The target was thioredoxin.

Target sequence: MSTITVTDDSFADDVLKSSKPVLVDFWATWCGPCRMVAPVLEEIAAEKPEQLTIAKLDIDANQAVARDFQILSIPTMILFKDGKPVTTIVGAKSKAALLKEIENHL

Starting nanobody, numbered sequentially along its chain: EVQLLESGGGEVQPGGSLRLSCAASGFTFSRYIMSWYRQAPGKQREWVSTITDDGDTFYAESVKGRFTISRDNAKNTLYLQMSSLRAEDTAVYYCAKPFFNNDNGIYVRFSWGQGTLVTVKP

Predicted starting complex, target first:
């Protein structure tokens, strides 16, 4: 699997307790820009399977985590490392821009 | 000023149908995605359906195949045709407009109407 699906129930185990950095993509099915960034995230996941986990969280189905991290727009991607958010990327971005934002944390 | 006025709610028997309307003003209706949300007593507001500015439609799994979202941009009106109604569809239904949407993202803070109550009798 190139990416994992996380939920309000699985977030602590899959993201906060992960031994690898986890980039969490907050999205919704009706969000056009979210769909444009999805293949970029799949490429990154395929290229860096040992350095990074890519996780996706649907904000309509999982309102508690989205509220806890104060998601105001989608897509928003938050990189978690050692159980803590270390960078936040707001809006659809190119692969190069995403890698630039996260590479120093990997 | 953005105004959203829902109507068409009421009491209905299980299996029945209702058509909700949302009259919109104060913004260029045709440029925005528009959504229906609902809130049952004691529960959080939940997403029901969205129609994009170019007419693509999206539905929550719980309503897929039973509800149809549509828009009439000439009348600045959003619709929700509900059929095969069930007791769990009982809720206040809200029309929702994001503060903005563009090619990079969609703001998930919404302008809301006052809501219209749908009651499906047990």
């Amino acid at each position: 699997m190139s990416t994992i699906t996380v939920t309000d129930d699985s977030f602590a185990d899959d993201v906060l307790k992960s031994s690898k950095p986890v980039l969490v993509d907050f999205w919704a099915t009706w969000c056009g820009p979210c769909r444009m960034v999805a293949p970029v995230l799949e490429e990154i996941a395929a290229e860096k399977p040992e350095q990074l986990t890519i996780a996706k969280l649907d904000i309509d189905a999982n309102q508690a985590v989205a509220r806890d991290f104060q998601i105001l727009s989608i897509p928003t991607m938050i990189l978690f490392k050692d159980g803590k958010p270390v960078t936040t990327i707001v809006g659809a971005k190119s692969k190069a821009a995403l890698l630039k934002e996260i590479e120093n944390h990997l | 000023e953005v105004q959203l006025l829902e109507s068409g709610g009421g009491e209905v028997q299980p299996g029945g149908s209702l058509r909700l309307s949302c009259a919109a003003s104060g913004f260029t209706f045709s440029r925005y995605i528009m959504s229906w949300y609902r809130q049952a007593p004691g529960k959080q507001r939940e997403w029901v359906s969205t129609i994009t500015d170019d007419g693509d439609t999206f539905y929550a799994e719980s309503v897929k195949g039973r509800f149809t979202i549509s828009r009439d941009n000439a009348k600045n009106t959003l619709y929700l045709q509900m059929s095969s109604l069930r007791a769990e569809d009982t809720a206040v239904y809200y029309c929702a407009k994001p503060f903005f949407n563009n090619d990079n993202g969609i703001y998930v803070r919404f302008s809301w109407g006052q809501g219209t109550l749908v009651t499906v009798k047990p």

All structures here were computed rather than measured, so every effect on binding should be read as a prediction.

Trial 1 changed the binder's Phe58 to Thr, Asn104 to Leu and Ile106 to Phe. Predicted affinity was far lower than for the starting design, which remained the parent sequence, the base for further replacements. In the parent, CDR2's Phe58 lay against target Thr29, Trp30 and Arg35, while CDR3's Ile106 fitted against target Trp30, Cys31 and Pro33. Losing a ring at 58 or adding one at 106 may have spoiled that fit, but the variant could not be placed reliably.

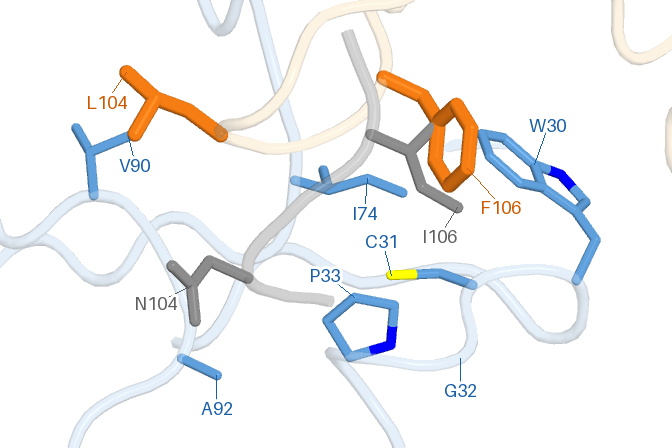
Binder Ile106 to Phe and Asn104 to Leu near target Trp30, Pro33 and Ala92, with old side chains gray, new ones orange and target residues blue. Dashes in these pictures mark polar contacts in a single prediction; the text follows the consensus of the predictions, so the two can differ.

Trial 2 changed Asn104 to Gly and Tyr107 to Phe in the binder's CDR3, and predicted affinity fell sharply. Asn104 had made a backbone hydrogen bond with target Ala92, and Tyr107 had rested on target Leu72. Glycine may have loosened the loop, although there was no dependable model of the complex to test this.

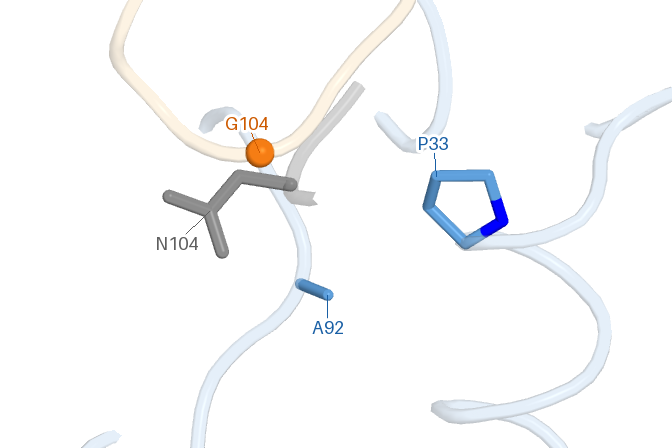
Binder Asn104 to Gly beside target Pro33 and Ala92.

In trial 3, binder Phe58 to Trp, Ile106 to Phe and Phe110 to Met gave much lower predicted affinity. The binding geometry was uncertain. Phe110 had only grazed target Trp30, whereas the other two positions packed against it, so their larger side chains may have crowded that surface. Phe106 was shared with trial 1, making it a suspect.

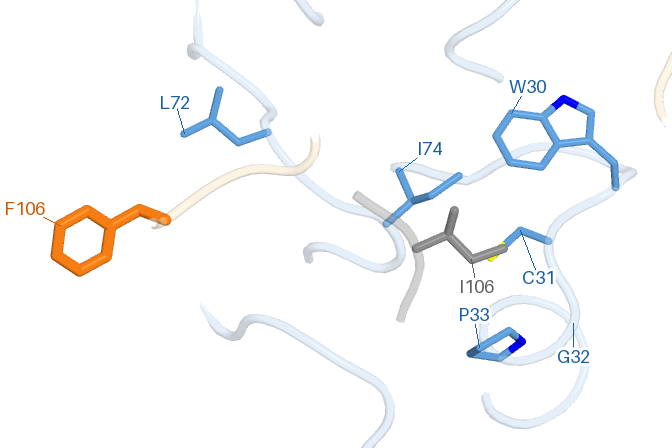
Binder Ile106 to Phe, overlaid on the parent's pose, near target Trp30, Cys31, Pro33 and Ile74.

Trial 4 combined binder Thr50 to Ile, Asn102 to Phe and Asn104 to Ala. Again, predicted affinity was far lower. CDR2's Thr50 had sat against target Trp30, and Asn102 had brushed target Pro33. Both gained hydrophobic bulk, but without a trustworthy pose the cause stayed unresolved.

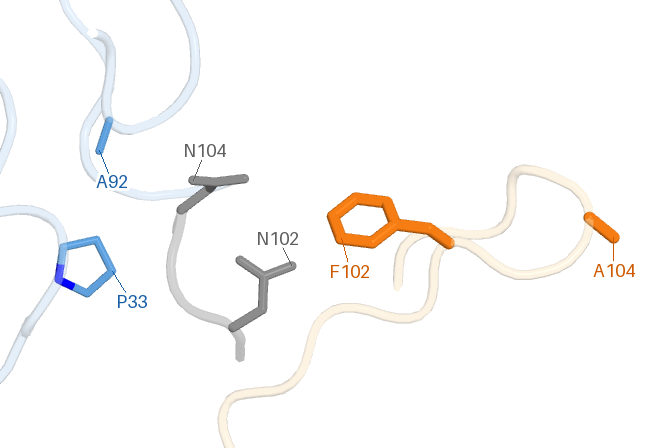
Binder Asn102 to Phe and Asn104 to Ala, overlaid on the parent's pose, with target Pro33 and Ala92.

Trial 5 changed binder Asn104 to Leu and Val108 to Leu. Predicted affinity was higher, and this variant became the parent sequence. Leu104 kept the backbone bond to target Ala92. Leu108 kept valine's backbone bond to target Leu72 and its packing against Ile59, Leu72 and Ile74, while also reaching Ile71 and Ser73. The longer side chain plausibly filled this largely hydrophobic patch of target loops better, although neither replacement was tested alone.

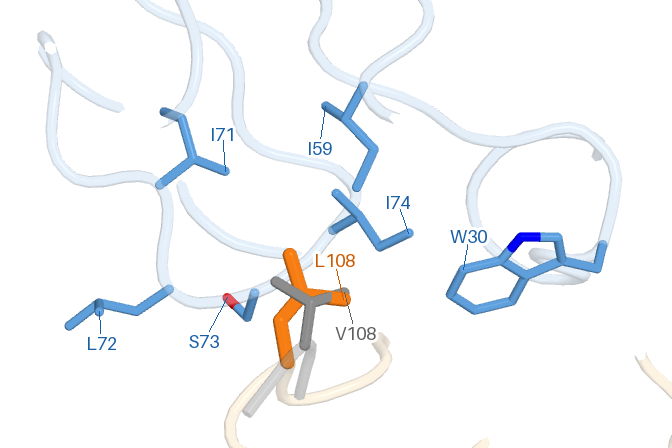
Binder Val108 to Leu among target Ile59, Ile71, Leu72, Ser73 and Ile74.

Trial 6 paired binder Thr50 to Trp with Leu104 to Thr, and predicted affinity dropped far below that of the new parent. Position 50 still met target Trp30, and position 104 still bonded to the backbone of target Ala92, so the contacts did not explain the loss. Tryptophan may have been too large for the space threonine had occupied.

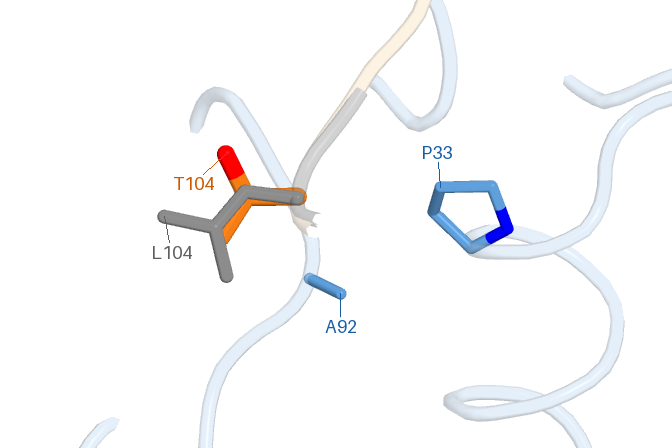
Binder Leu104 to Thr beside target Pro33 and Ala92.

Trial 7 changed Phe100 to Gln, Gly105 to Ile and Tyr107 to Ser in the binder's CDR3. Predicted affinity was far higher, and all three replacements entered the parent sequence. Gly105 had only skimmed target Pro33, Ile74 and Pro75, whereas Ile105 packed against target Ser73 and the strand residue Val90. Ser107 gave up tyrosine's packing on target Leu72 for a light touch, and binder Leu108 now reached target Trp30. Position 100 made no lasting contact before or after. Burying a branched hydrophobic side chain at 105 was a plausible source of the gain, but its share could not be separated from the others.

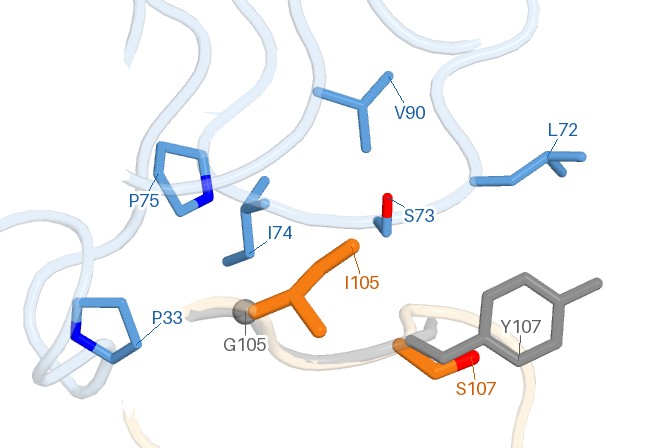
Binder Gly105 to Ile and Tyr107 to Ser near target Leu72, Ser73, Ile74 and Val90.

In trial 8, binder Phe58 to Gln, Leu104 to Met and Leu108 to Met lowered predicted affinity greatly. No reliable complex emerged. Phe58 had covered target Thr29 and Trp30, and Leu108 had filled the patch around target Ile59 and Ile74. Polar glutamine and flexible methionine may have suited those surfaces less well.

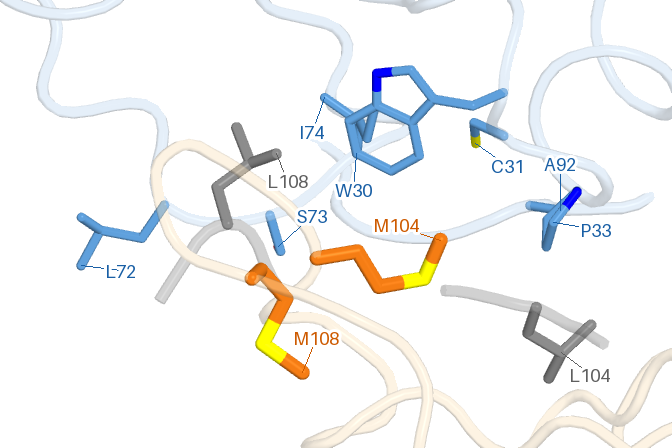
Binder Leu108 to Met and Leu104 to Met with target Trp30, Leu72, Ile74 and Ala92.

Trial 9 changed binder Leu104 to Met and Leu108 to Tyr. Predicted affinity was much lower, and the variant had no well-defined placement. Both leucines had made backbone bonds to the target, but only Leu108 had also packed closely. A bulky tyrosine ring with a polar tip, placed among the target's aliphatic side chains, therefore seemed the likelier problem.

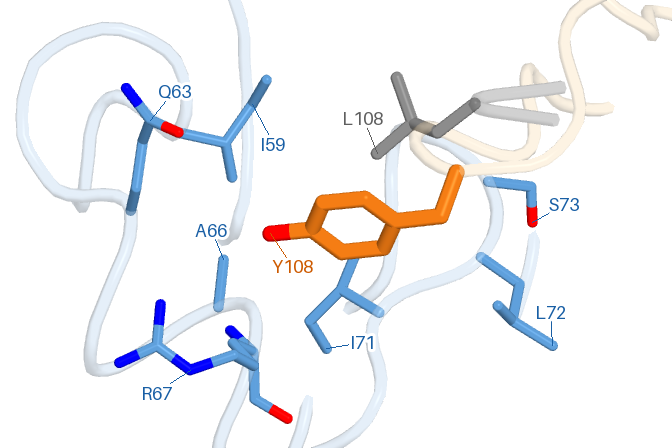
Binder Leu108 to Tyr, overlaid on the parent's pose, near target Ile59, Gln63, Arg67 and Ile71.

Trial 10 combined binder Asp103 to Trp, Leu104 to Thr and Ile106 to Val. Predicted affinity was about the same, so the parent sequence was kept. Trp103, like aspartate, only grazed target Pro33 and Met36, and it also brushed Ala92. Val106 lost the packing against target Cys31 but retained Trp30, Pro33 and the backbone bond to Ile74. Thr104 kept its backbone bond, and its apparent tolerance here pointed toward Trp50 as the liability in trial 6.

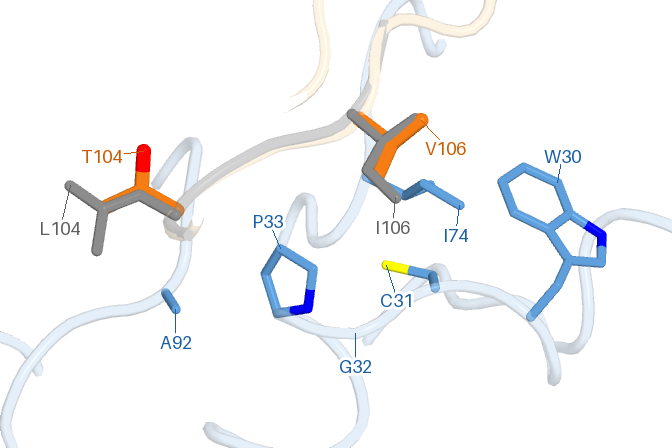
Binder Ile106 to Val and Leu104 to Thr near target Trp30, Cys31, Pro33, Ile74 and Ala92.

In trial 11, binder Thr52 to Asp and Phe110 to Lys left predicted affinity essentially unchanged, and neither was retained. CDR2 position 52 lost a faint contact with target Trp30, position 110 remained without a steady partner, and binder Phe58 gained packing against target Arg35. The new charges probably lay too far toward the edge of the interface to matter much.

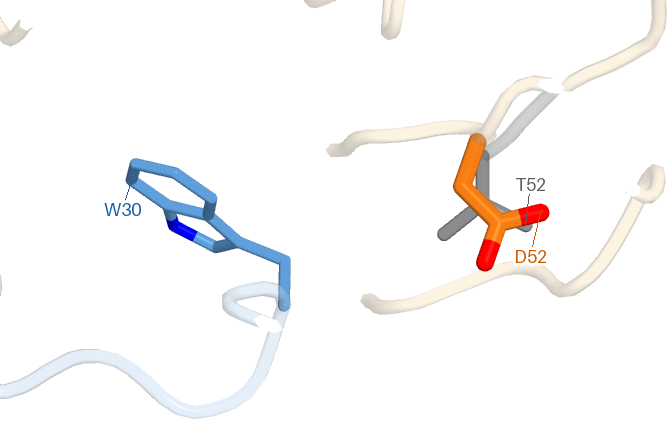
Binder Thr52 to Asp beside target Trp30.

Trial 12 changed binder Phe58 to Ile, Ile105 to Gln and Leu108 to Met. The result was far lower predicted affinity. Ile58 held target Trp30 but lost Thr29. Gln105 gained a hydrogen bond to target Ser73 but lost Val90, and Met108 kept leucine's contacts except target Trp30. Packing thinned at all three positions, and the new polar bond apparently did not compensate.

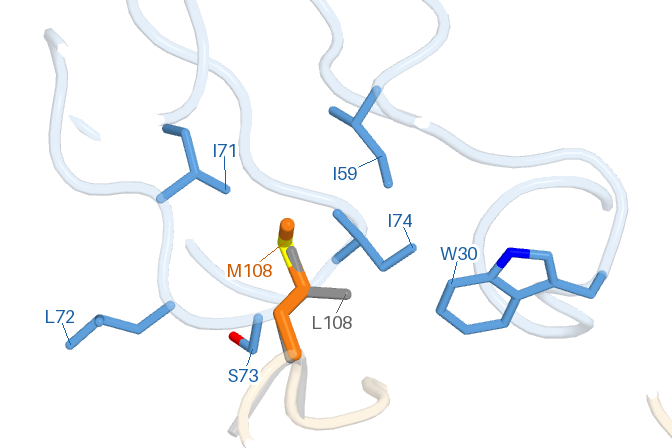
Binder Leu108 to Met among target Trp30, Ile59, Ile71, Leu72 and Ile74.

Trial 13 paired binder Thr52 to Asp with Phe58 to Tyr. Predicted affinity barely moved, and the parent sequence stood. Asp52 again lost the light contact with target Trp30. Tyr58 preserved the ring's packing on target Thr29 and Trp30 and added a hydrogen bond to Arg35, while the binder's framework Gln44 bonded to target Arg67. Such bonds may yield little when water competes for the same groups.

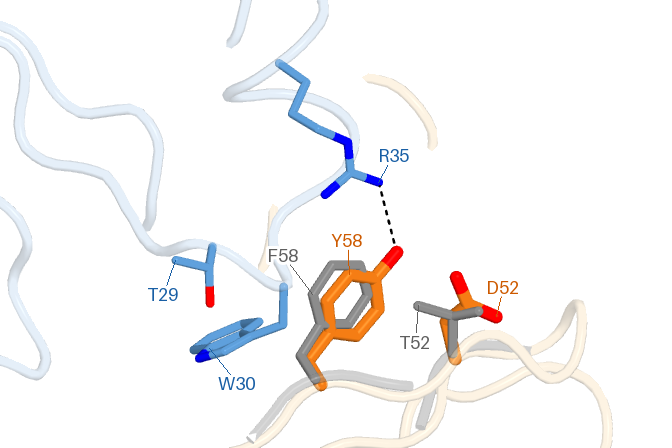
Binder Phe58 to Tyr and Thr52 to Asp with target Thr29, Trp30 and Arg35.

Trial 14 changed binder Leu104 to Asn, Ile105 to Thr and Ser107 to Leu, and predicted affinity was lower. Contacts at 104 and 107 stayed as they were. Thr105 exchanged packing on target Ser73 and Val90 for a hydrogen bond to the backbone of target Ile74. As in trial 12, this suggested that hydrophobic reach toward Val90 was worth more than a polar bond.

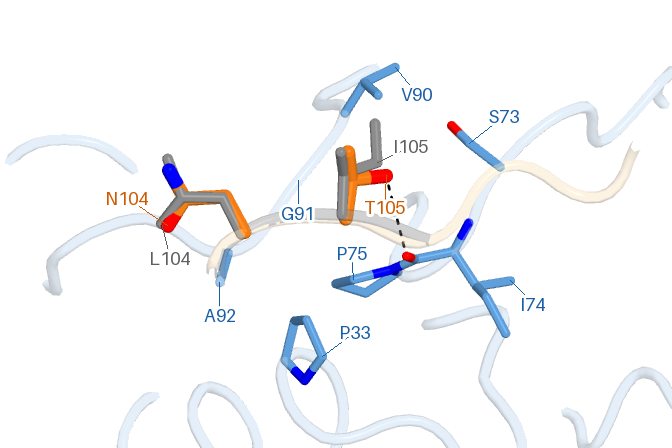
Binder Ile105 to Thr and Leu104 to Asn near target Ser73, Ile74, Val90 and Ala92.

In trial 15, binder Asn102 to Ser, Asp103 to Pro and Leu104 to Phe gave similar predicted affinity and were not carried forward. Positions 102 and 103 still only brushed the target helix around Pro33. Phe104 maintained the backbone bond to target Ala92, and binder Ile105 added packing on target Gly91. Positions 102 to 104 seemed permissive, probably because their main contact did not use a side chain.

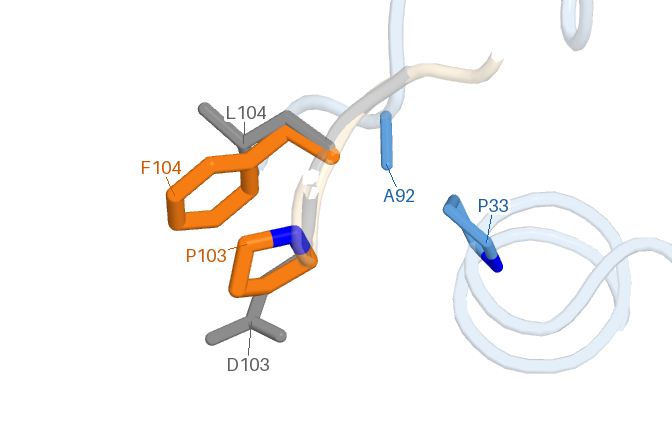
Binder Leu104 to Phe and Asp103 to Pro beside target Pro33 and Ala92.

Trial 16 changed binder Phe58 to Val and Arg109 to Leu, which lowered predicted affinity. Val58 still met target Thr29 and Trp30, and position 109 still grazed target Leu72, so the contacts offered no clear explanation. Valine may have covered the target's tryptophan less fully than an aromatic ring did.

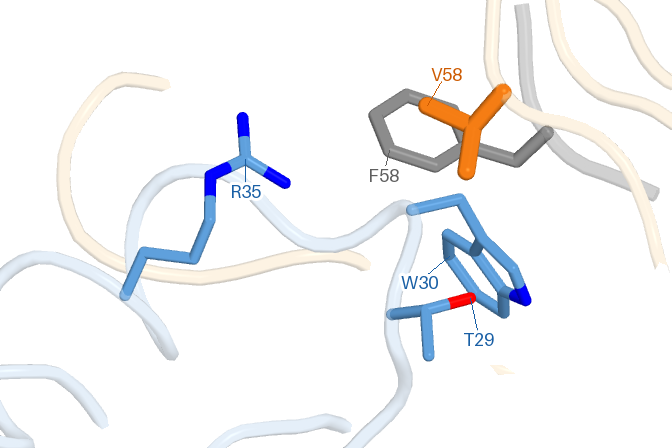
Binder Phe58 to Val with target Thr29, Trp30 and Arg35.

Trial 17 combined binder Phe58 to Tyr and Pro98 to Val. Predicted affinity fell steeply. Tyr58 made the same contacts as in trial 13, which cast suspicion on position 98 in CDR3. Proline had made no steady target contact there, whereas valine pressed against target Trp30. Meanwhile, CDR1's Ile33 lost target Trp30, and binder Ile105 traded target Ser73 for Gly91. Hydrogen bonds appeared from binder Gln44 and Arg45 to target Arg67 and Gln63, respectively, without offsetting the loss. Proline may have held CDR3 in a favorable shape.

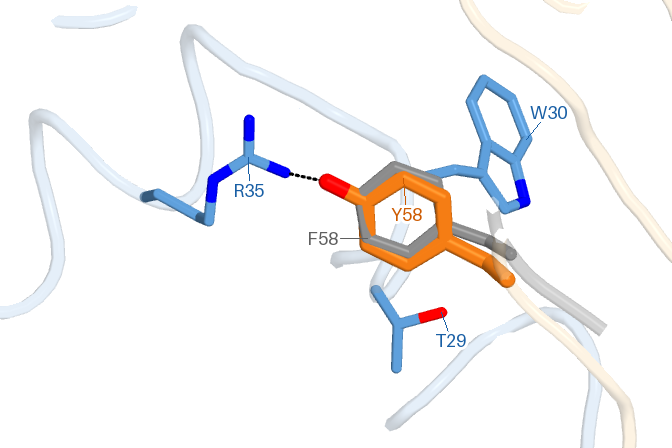
Binder Phe58 to Tyr with target Thr29, Trp30 and Arg35.

Trial 18 changed binder Thr52 to Ser, Ile106 to Arg and Ser107 to Thr. Predicted affinity was far lower, and the complex could not be modeled with confidence. The replacements at 52 and 107 were conservative and affected only glancing contacts. Arg106 was the likelier cause, since it put a long, charged side chain where isoleucine had nestled against target Trp30, Cys31 and Pro33.

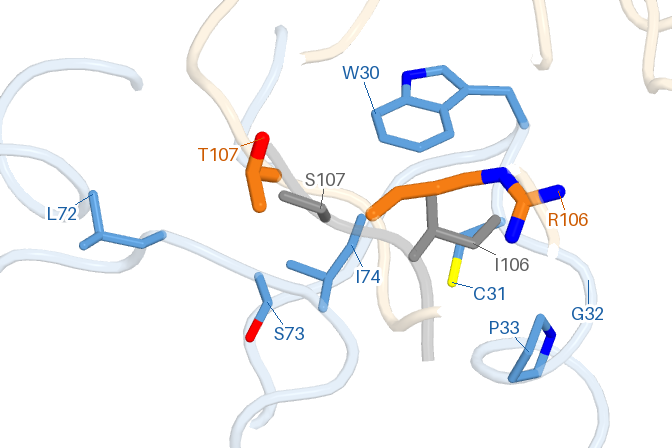
Binder Ile106 to Arg and Ser107 to Thr near target Trp30, Cys31, Pro33, Leu72 and Ile74.

The best design overall came from trial 7. It carried Asn104 to Leu and Val108 to Leu from trial 5, together with Phe100 to Gln, Gly105 to Ile and Tyr107 to Ser. Its predicted affinity was far higher than that of the starting nanobody, and its interface was modeled with confidence.

Final sequence: EVQLLESGGGEVQPGGSLRLSCAASGFTFSRYIMSWYRQAPGKQREWVSTITDDGDTFYAESVKGRFTISRDNAKNTLYLQMSSLRAEDTAVYYCAKPFQNNDLIISLRFSWGQGTLVTVKP

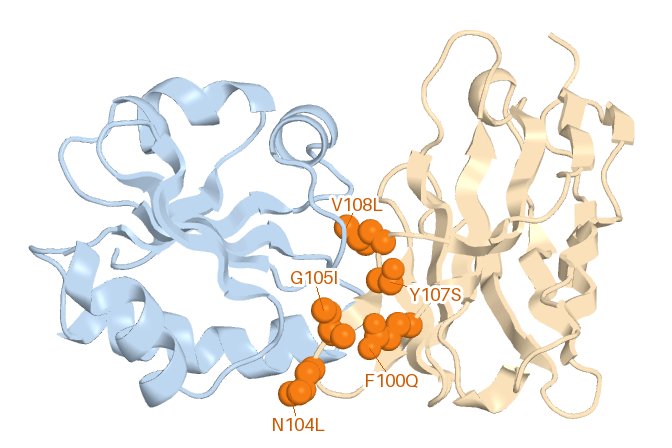
The final complex, with thioredoxin pale blue, the binder pale orange and side chains that differ from the start as orange spheres.

The predictions favored a binder whose CDR3 backbone bonded to target Ala92, Ile74 and Leu72 through positions 104, 106 and 108, supported by branched hydrophobic side chains. These were isoleucine at 105 reaching target Val90, isoleucine or valine at 106 against target Trp30 and Pro33, and leucine at 108 in the patch around target Ile59 and Ile74. Binder Ile33, Trp47, Thr50 and a phenylalanine or tyrosine at 58 completed the packing around target Trp30. Binder positions 52, 102 to 104 and 110 accepted varied side chains.

Designs fared worse in the predictions when they carried extra bulk at 50, a nonaromatic residue at 58, valine in place of Pro98, a polar residue at 105, phenylalanine or arginine at 106, or methionine or tyrosine at 108. Because replacements always came in groups, each of these preferences remained an inference. Overall, the models favored closely fitting hydrophobic contact over additional side-chain hydrogen bonds.